Reshaping a helical minibinder against a PAS domain

The target, from a Bacteroidota PAS domain S-box protein: MIDLRESQRVKALLENSPENFEQIIEETSLAICVTNQHGNYSAVNENYLRLYGYERDEMIGASFLIVVPEDDQDRLQDLHDIFMKLKDEIMRNWEVKNKDGHTFTISADAGFSPDIMGQPHKVTFIWPDDESDQRRMRER

The starting binder, 72 residues long: NKEEIIEQLDLLEDRLGKIKQKIIMMMKKMKDKKEKDGEEEKKDKSIYQFLIEQFEEPYKHYEELAEELKKQ

Predicted structure:
Amino acid sequence: MIDLRESQRVKALLENSPENFEQIIEETSLAICVTNQHGNYSAVNENYLRLYGYERDEMIGASFLIVVPEDDQDRLQDLHDIFMKLKDEIMRNWEVKNKDGHTFTISADAGFSPDIMGQPHKVTFIWPDDESDQRRMRER
Amino acid sequence: NKEEIIEQLDLLEDRLGKIKQKIIMMMKKMKDKKEKDGEEEKKDKSIYQFLIEQFEEPYKHYEELAEELKKQ
């Protein structure tokens, strides 16, 4: 289960200092992505890159659906769109996939930010369920 | 450990309360259909279903942590 104390701490920092979001999202044990209103990555932290096996230039501008199994992509895009309308908080478990196609489960928490890069964003906080995937986030 | 579990339970209760309030608001909105068209009704139903689904996971975690706290 994701540590809601840690995700809440980061949410508060992002609310207070959204211009510092790049530094803020790196100072945590959680994997973090920041998606715009269309679901395209505006930012990710190093933990997120290691967890999914992508380079930063491969993710920025791409759809978050690249980490979603194909059968779930339409539903998860719809859920993202509903979240951006509600501008609220969400907690959910997902099945996701890395660049090599390995599927695994995560615990996620998410919040809405109105002003990262001057635009509305979803900020998603991720903790993988299995220790092997957690170890991969910590390793280079 | 015990204090960390209590903090998580407090955050889960807060989350569940907010989702519950949104569900109640959507139920009232959907009952007040005097000038609603078909697209608005379908959109409201999708949001309602989304909120119902968002309640289930934190509720499950709440029950698991509450049971763990009893062992303390």

The site took in the target's N-terminal residues, a helix running through I82 and L86, and a loop and strand from D88 to N93. The binder faced it with two helices. Every structure and outcome here was computed, so binding is a model's prediction and was never measured. Each design made one or more swaps in the template, meaning the best design up to that point.

The first design swapped E to V at position 57, in the binder's second helix. The glutamate had rested against the target's R92 and N93, hydrogen bonding to the latter. The result was a predicted gain, and this became the template. Valine gave up the bond and settled against the target's M91 and R92, suggesting that a compact, branched side chain suited this strand.

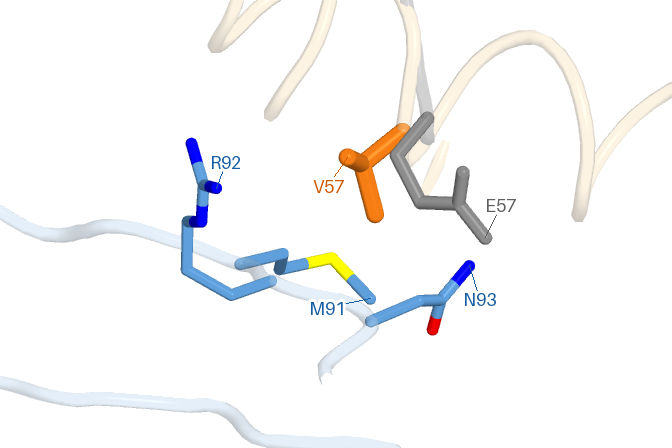
E to V at position 57, with the old side chain gray, the new one orange, and target M91, R92 and N93 blue. Throughout, dashed lines are the polar contacts of just the one model drawn; a bond that most other predictions lack is treated as absent in the text.

Next came R to Q at position 15, E to Y at 53 and Q to L at 54. The arginine had formed salt bridges with the target's E89 and D109, the glutamate had paired with its R75, and the glutamine had touched its I90. The predicted loss was large. The model could no longer place the binder reliably. Removing the salt bridges may have mattered, but any of the swaps could have been responsible.

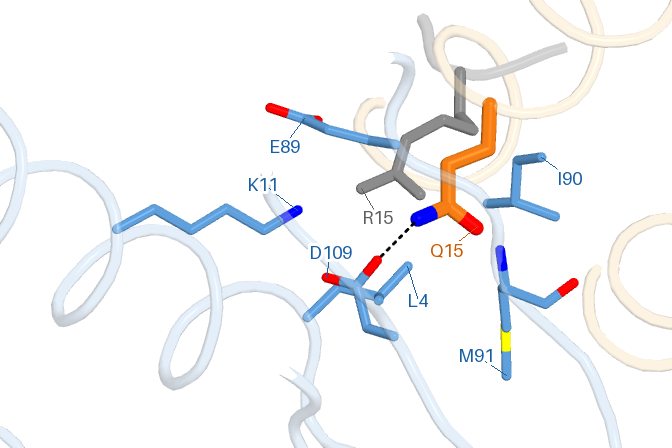
R to Q at position 15, with target residues including K11, E89 and D109.

F to L at position 50 replaced a ring nestled among the target's L79, I82, L86 and I90. Predicted binding hardly moved, and the template stayed. Leucine reached only I82 of that group, and the contacts don't explain why this cost so little.

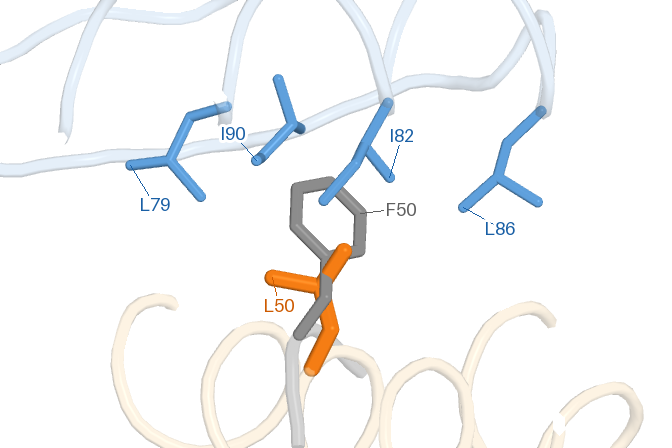
F to L at position 50, with target L79, I82, L86 and I90.

Another design paired Q to E at position 8 with R to E at 15. The glutamine had hydrogen bonded to the backbone of the target's I2 and L4, while the arginine bridged its E89 and D109. Together they were predicted to be very harmful, leaving no dependable binding arrangement. Charge repulsion was a plausible cause, since one new glutamate would face E89 and D109 and the other the target's D3.

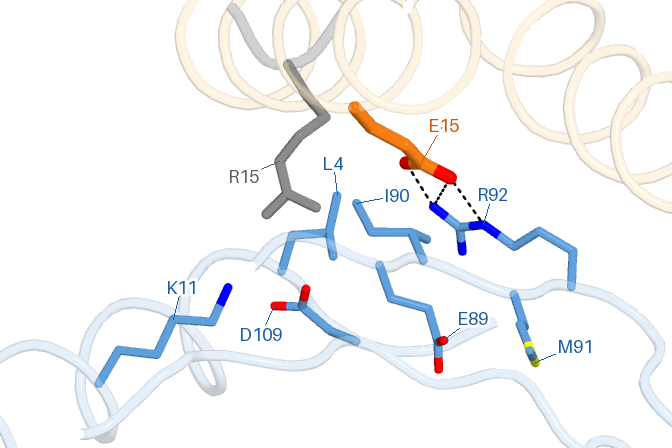
R to E at position 15, with target residues including K11, E89 and D109.

S to K at position 46 and L to Y at 51 changed two second-helix residues that had no lasting hold on the target. This brought a predicted gain, and both were carried forward. Lysine lay against the target's I82, while tyrosine touched its L86 and D88 and hydrogen bonded to D88. The longer side chains probably extended the interface, though their separate contributions were unknown.

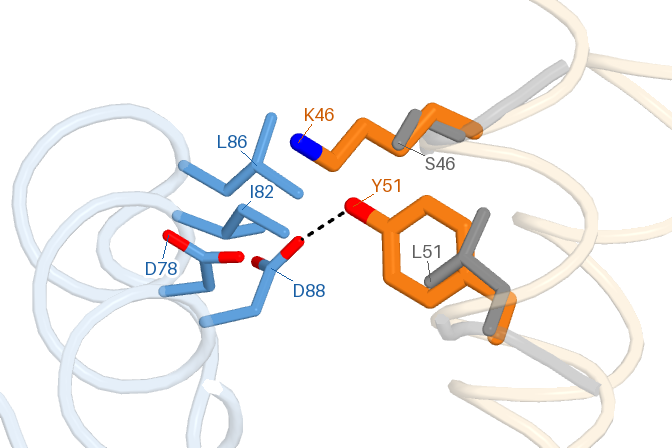
L to Y at position 51 and S to K at 46, with target D78, I82, L86 and D88.

In the first helix, E to D at position 4, Q to A at 8 and L to R at 11 went in together. The glutamate had paired with the target's R5, the glutamine had bonded to its N-terminal backbone, and the leucine had leaned on its L4 and R5. A predicted loss followed. Aspartate kept the salt bridge and arginine kept leucine's neighbors, but alanine only grazed the target's M1. The missing hydrogen bonds, or a positive charge beside R5, may have been the cost.

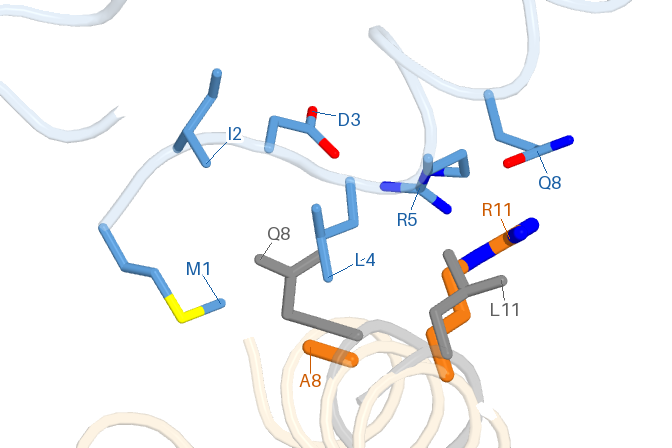
Q to A at position 8 and L to R at 11, with target M1 through R5 and Q8.

L to W at position 11 was combined with E to F at 64. The leucine had touched the target's L4 and R5, and the glutamate had just brushed its M1. The pair was predicted to be harmful. Tryptophan added the target's Q8 and phenylalanine met its M1, but the binder's K46 and I47 lost their contacts with the target helix. The bulky rings may have nudged the binder out of position.

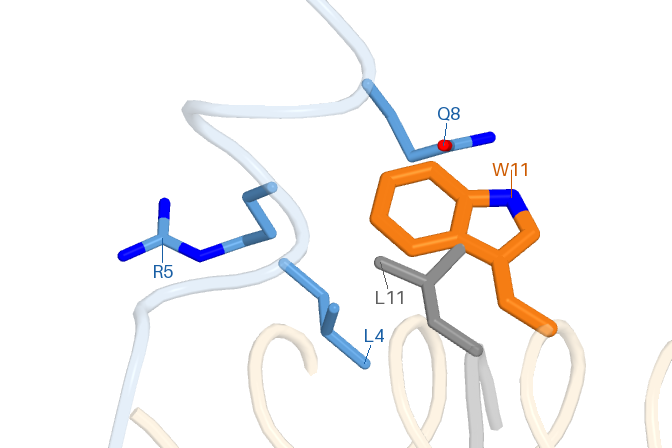
L to W at position 11, with target L4, R5 and Q8.

Q to N at position 8, on its own, shortened the side chain that bonded to the backbone of the target's I2 and L4. It was predicted to be harmless, and the template was unchanged. Asparagine bonded instead to the target's D3 and the backbone of its L4 and R5, apparently an even trade.

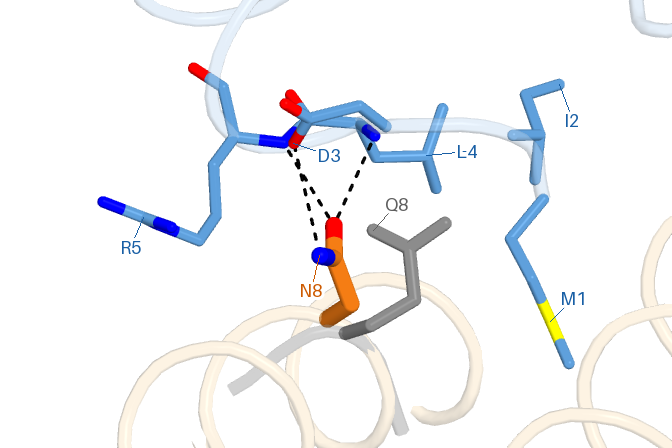
Q to N at position 8, with target M1 through R5.

Then came E to K at position 7, K to M at 22 and E to M at 64. On the target, these had held a salt bridge to R5, a salt bridge to D88 and a faint contact with M1, respectively. The outcome was a predicted loss. M64 did meet the target's M1, but both bridges were gone and K7 put a positive charge against its R5, which probably outweighed that contact.

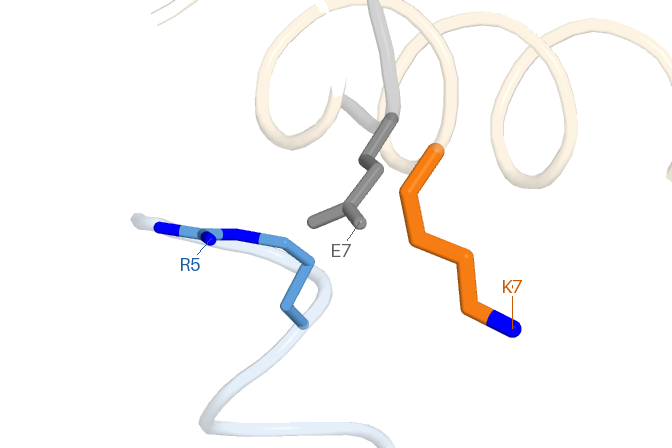
E to K at position 7, with target R5.

V to I at position 57 and H to Y at 61 enlarged a residue touching the target's M91 and R92 and another touching its M1. Predicted binding stayed level, and neither was kept. Isoleucine had valine's partners, while tyrosine added the target's M91 and hydrogen bonds to its N93 and S107. Those bonds may only have replaced ones to water.

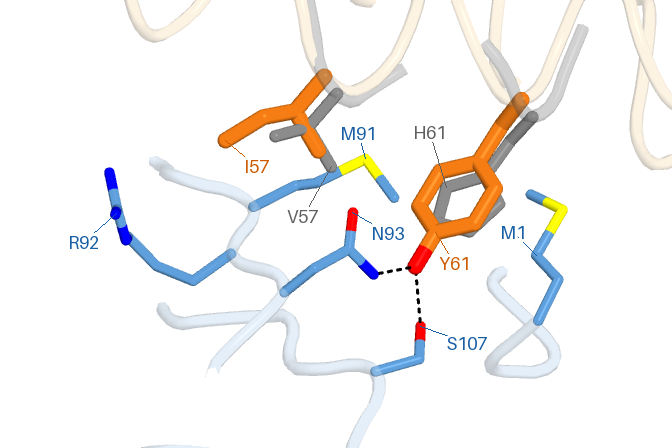
H to Y at position 61 and V to I at 57, with target M1, M91, R92, N93 and S107.

The same region received V to T at position 57, H to Q at 61 and L to A at 65. The valine had sat on the target's M91 and R92, the other two on its M1. No real change was predicted, so the template stood. Threonine bonded to the target's N93, glutamine bonded to its S107, and alanine still reached its M1. Threonine resembles valine in shape, which may explain why it fitted.

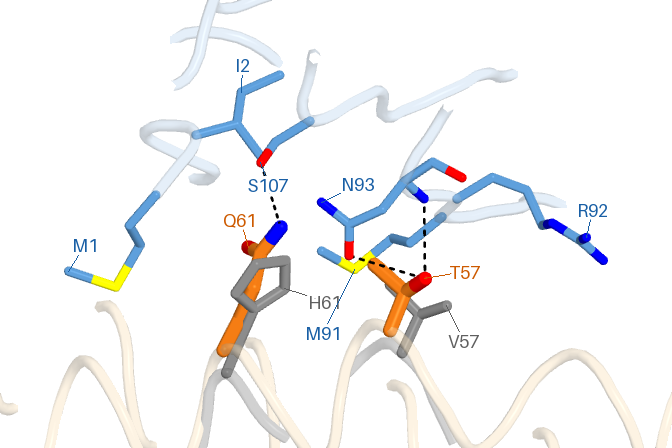
H to Q at position 61 and V to T at 57, with target residues including M91, N93 and S107.

E to W at position 7 and H to T at 61 replaced a salt-bridge partner of the target's R5 and a neighbor of its M1. This was a predicted draw and was set aside. Tryptophan spread across the target's L4, R5 and Q8, perhaps making up for the bridge, and threonine kept the M1 contact.

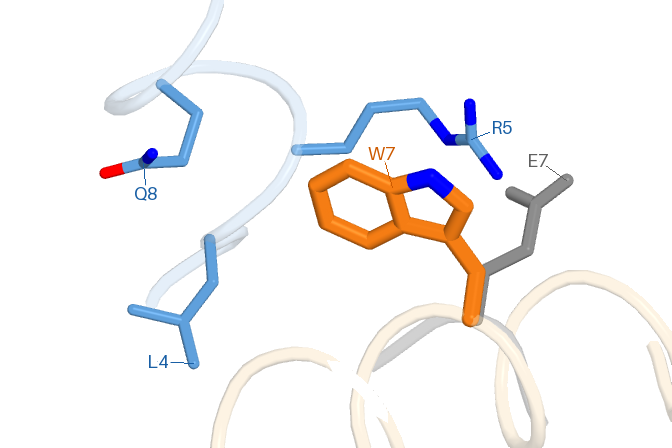
E to W at position 7, with target L4, R5 and Q8.

Q to N at position 8 returned alongside Q to T at 54. The first glutamine had bonded to the target's N-terminal backbone, and the second had touched its I90 and bonded to the backbone of its M91. The combination was predicted to be helpful and became the template. N8 bonded to the target's D3 and L4 backbone, while T54 kept I90 and bonded to its R92. Since asparagine alone had been neutral, the benefit likely came from threonine or the pairing.

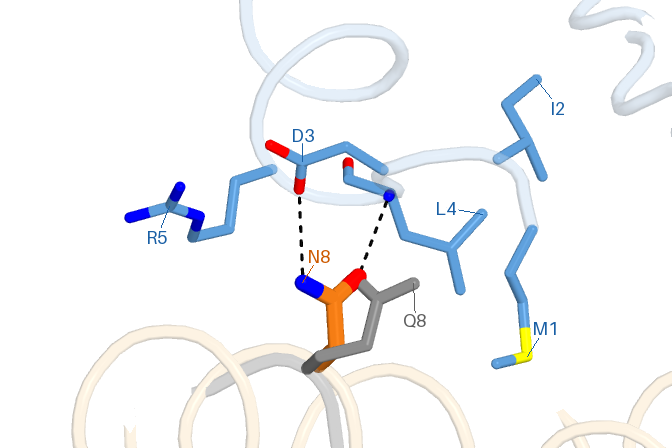
Q to N at position 8, with target M1 through R5.

E to Q at position 40, P to T at 58 and E to N at 63 followed. Only the proline had a steady partner, the target's M91. The design gave a predicted gain, and all three swaps joined the template. T58 kept that contact, and the other two still made none. Removing a helix-disrupting proline could have helped, as could shedding negative charge opposite an acidic target, but the contacts did not settle it.

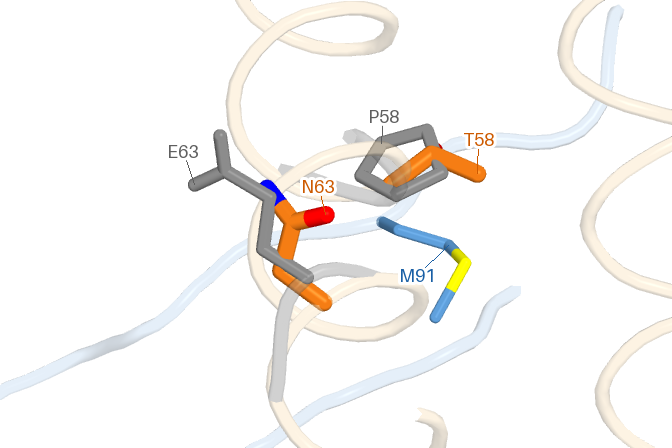
P to T at position 58 and E to N at 63, with target M91.

T to L at position 54 replaced the threonine that touched the target's I90 and bonded to its R92. The model predicted a large loss. Leucine met the target's I90 and M91 but could not hydrogen bond, and the binder's N8 also lost its bond to the target's D3. Glutamine and threonine had both bonded to this strand, so the spot seemed to need a polar group. Leucine here may also have contributed to the earlier loss involving positions 15, 53 and 54.

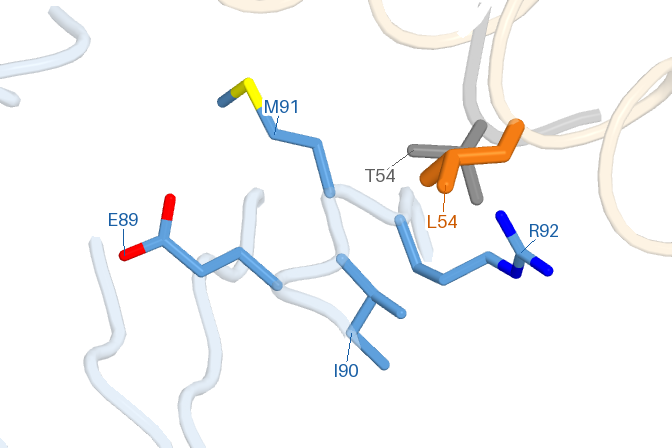
T to L at position 54, with target E89, I90, M91 and R92.

Another set was E to W at position 4, E to D at 53 and E to D at 68. These glutamates had bridged to the target's R5, bridged to its R92 and touched its M1, respectively. The swaps were predicted to be harmless, and were not adopted. W4 and D53 only skimmed the target and D68 lost touch, suggesting that the old contacts had added little.

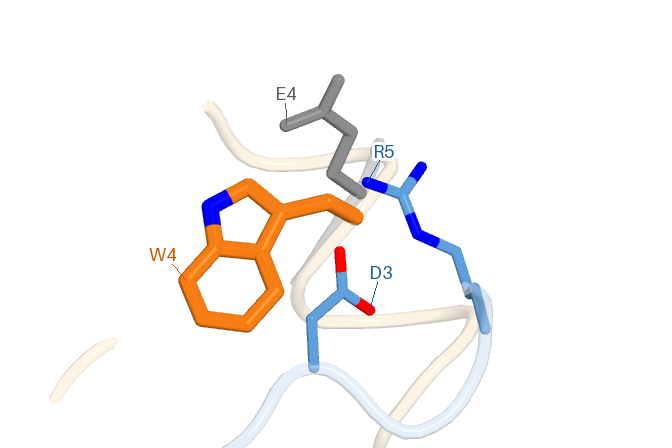
E to W at position 4, with target D3 and R5.

K to M at position 43 accompanied E to G at 53. The lysine had no regular partner, and the glutamate had paired with the target's R92. The prediction was essentially flat, leaving the template in place. Methionine found the target's K85, glycine gave up the bridge, and the binder's T54 moved its bond from the target's R92 to the M91 backbone. These changes may have balanced out.

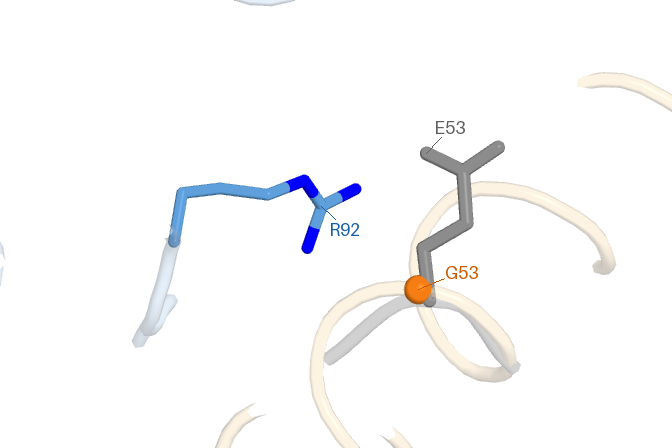
E to G at position 53, with target R92.

K to A at position 20 and K to E at 42 altered two lysines without steady target contacts. Predicted binding was about the same, and neither swap was retained. The replacements also stayed clear of the target, which probably explained it.

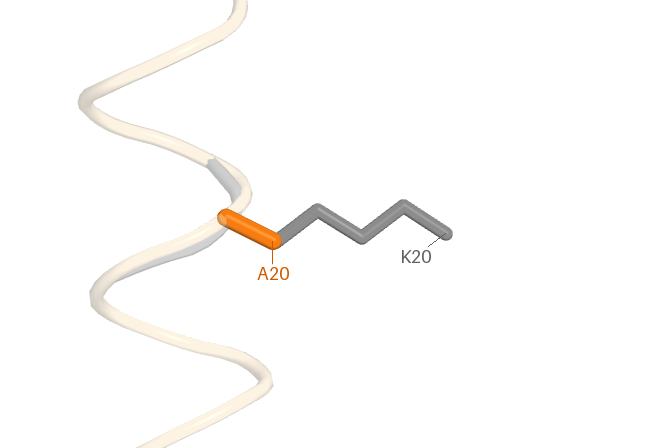
K to A at position 20, with no target residue near enough to draw.

E to G at position 53 was also tried alone, removing the partner of the target's R92. It made no appreciable predicted difference, and the template held. The binder's T54 again switched to the target's M91 backbone. The salt bridge appeared dispensable, provided its neighbor still bonded to the strand.

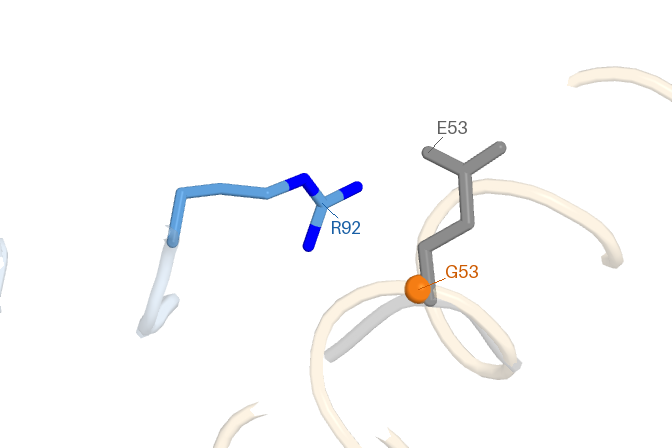
E to G at position 53, with target R92.

The best design overall carried N8, Q40, K46, Y51, T54, V57, T58 and N63. It had a confidently modelled interface and a large predicted gain over the start.

Its sequence: NKEEIIENLDLLEDRLGKIKQKIIMMMKKMKDKKEKDGEQEKKDKKIYQFYIETFEVTYKHYNELAEELKKQ

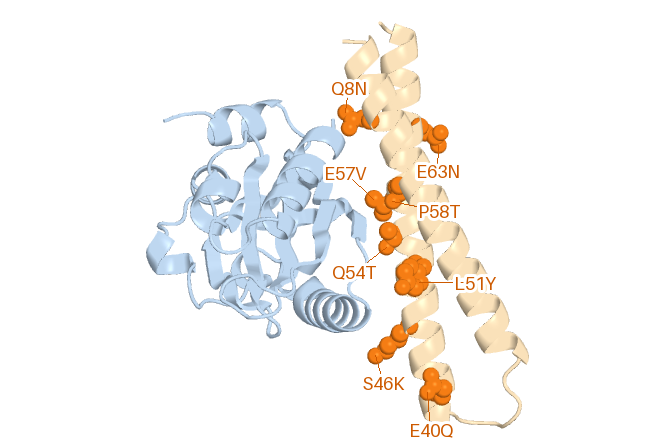
The whole final complex, with the target pale blue, the binder pale orange and side chains changed from the start as orange spheres.

Along the target's I90 to R92 strand, the predictions favored a small hydrogen-bonding side chain at binder position 54 and a compact, branched one at 57. Against the target's helix and D88 loop, they favored K46 and Y51 together, beside a hydrophobic residue at 50, either phenylalanine or leucine. In the first helix, the best design held an amide at 8 for the target's N-terminal backbone, leucine at 11 for its L4, arginine at 15 for its E89 and D109, and lysine at 22 for its D88. Support for keeping these came from combined swaps, so each one's weight remained uncertain.

Binder positions 4, 53 and 61 tolerated varied side chains, and extra contact with the target's M1 brought no evident predicted reward. The clearest thing the predictions argued against was leucine at 54. More tentatively, they disfavored removing R15, enlarging L11, and placing like charges against the target's R5 or its acidic residues.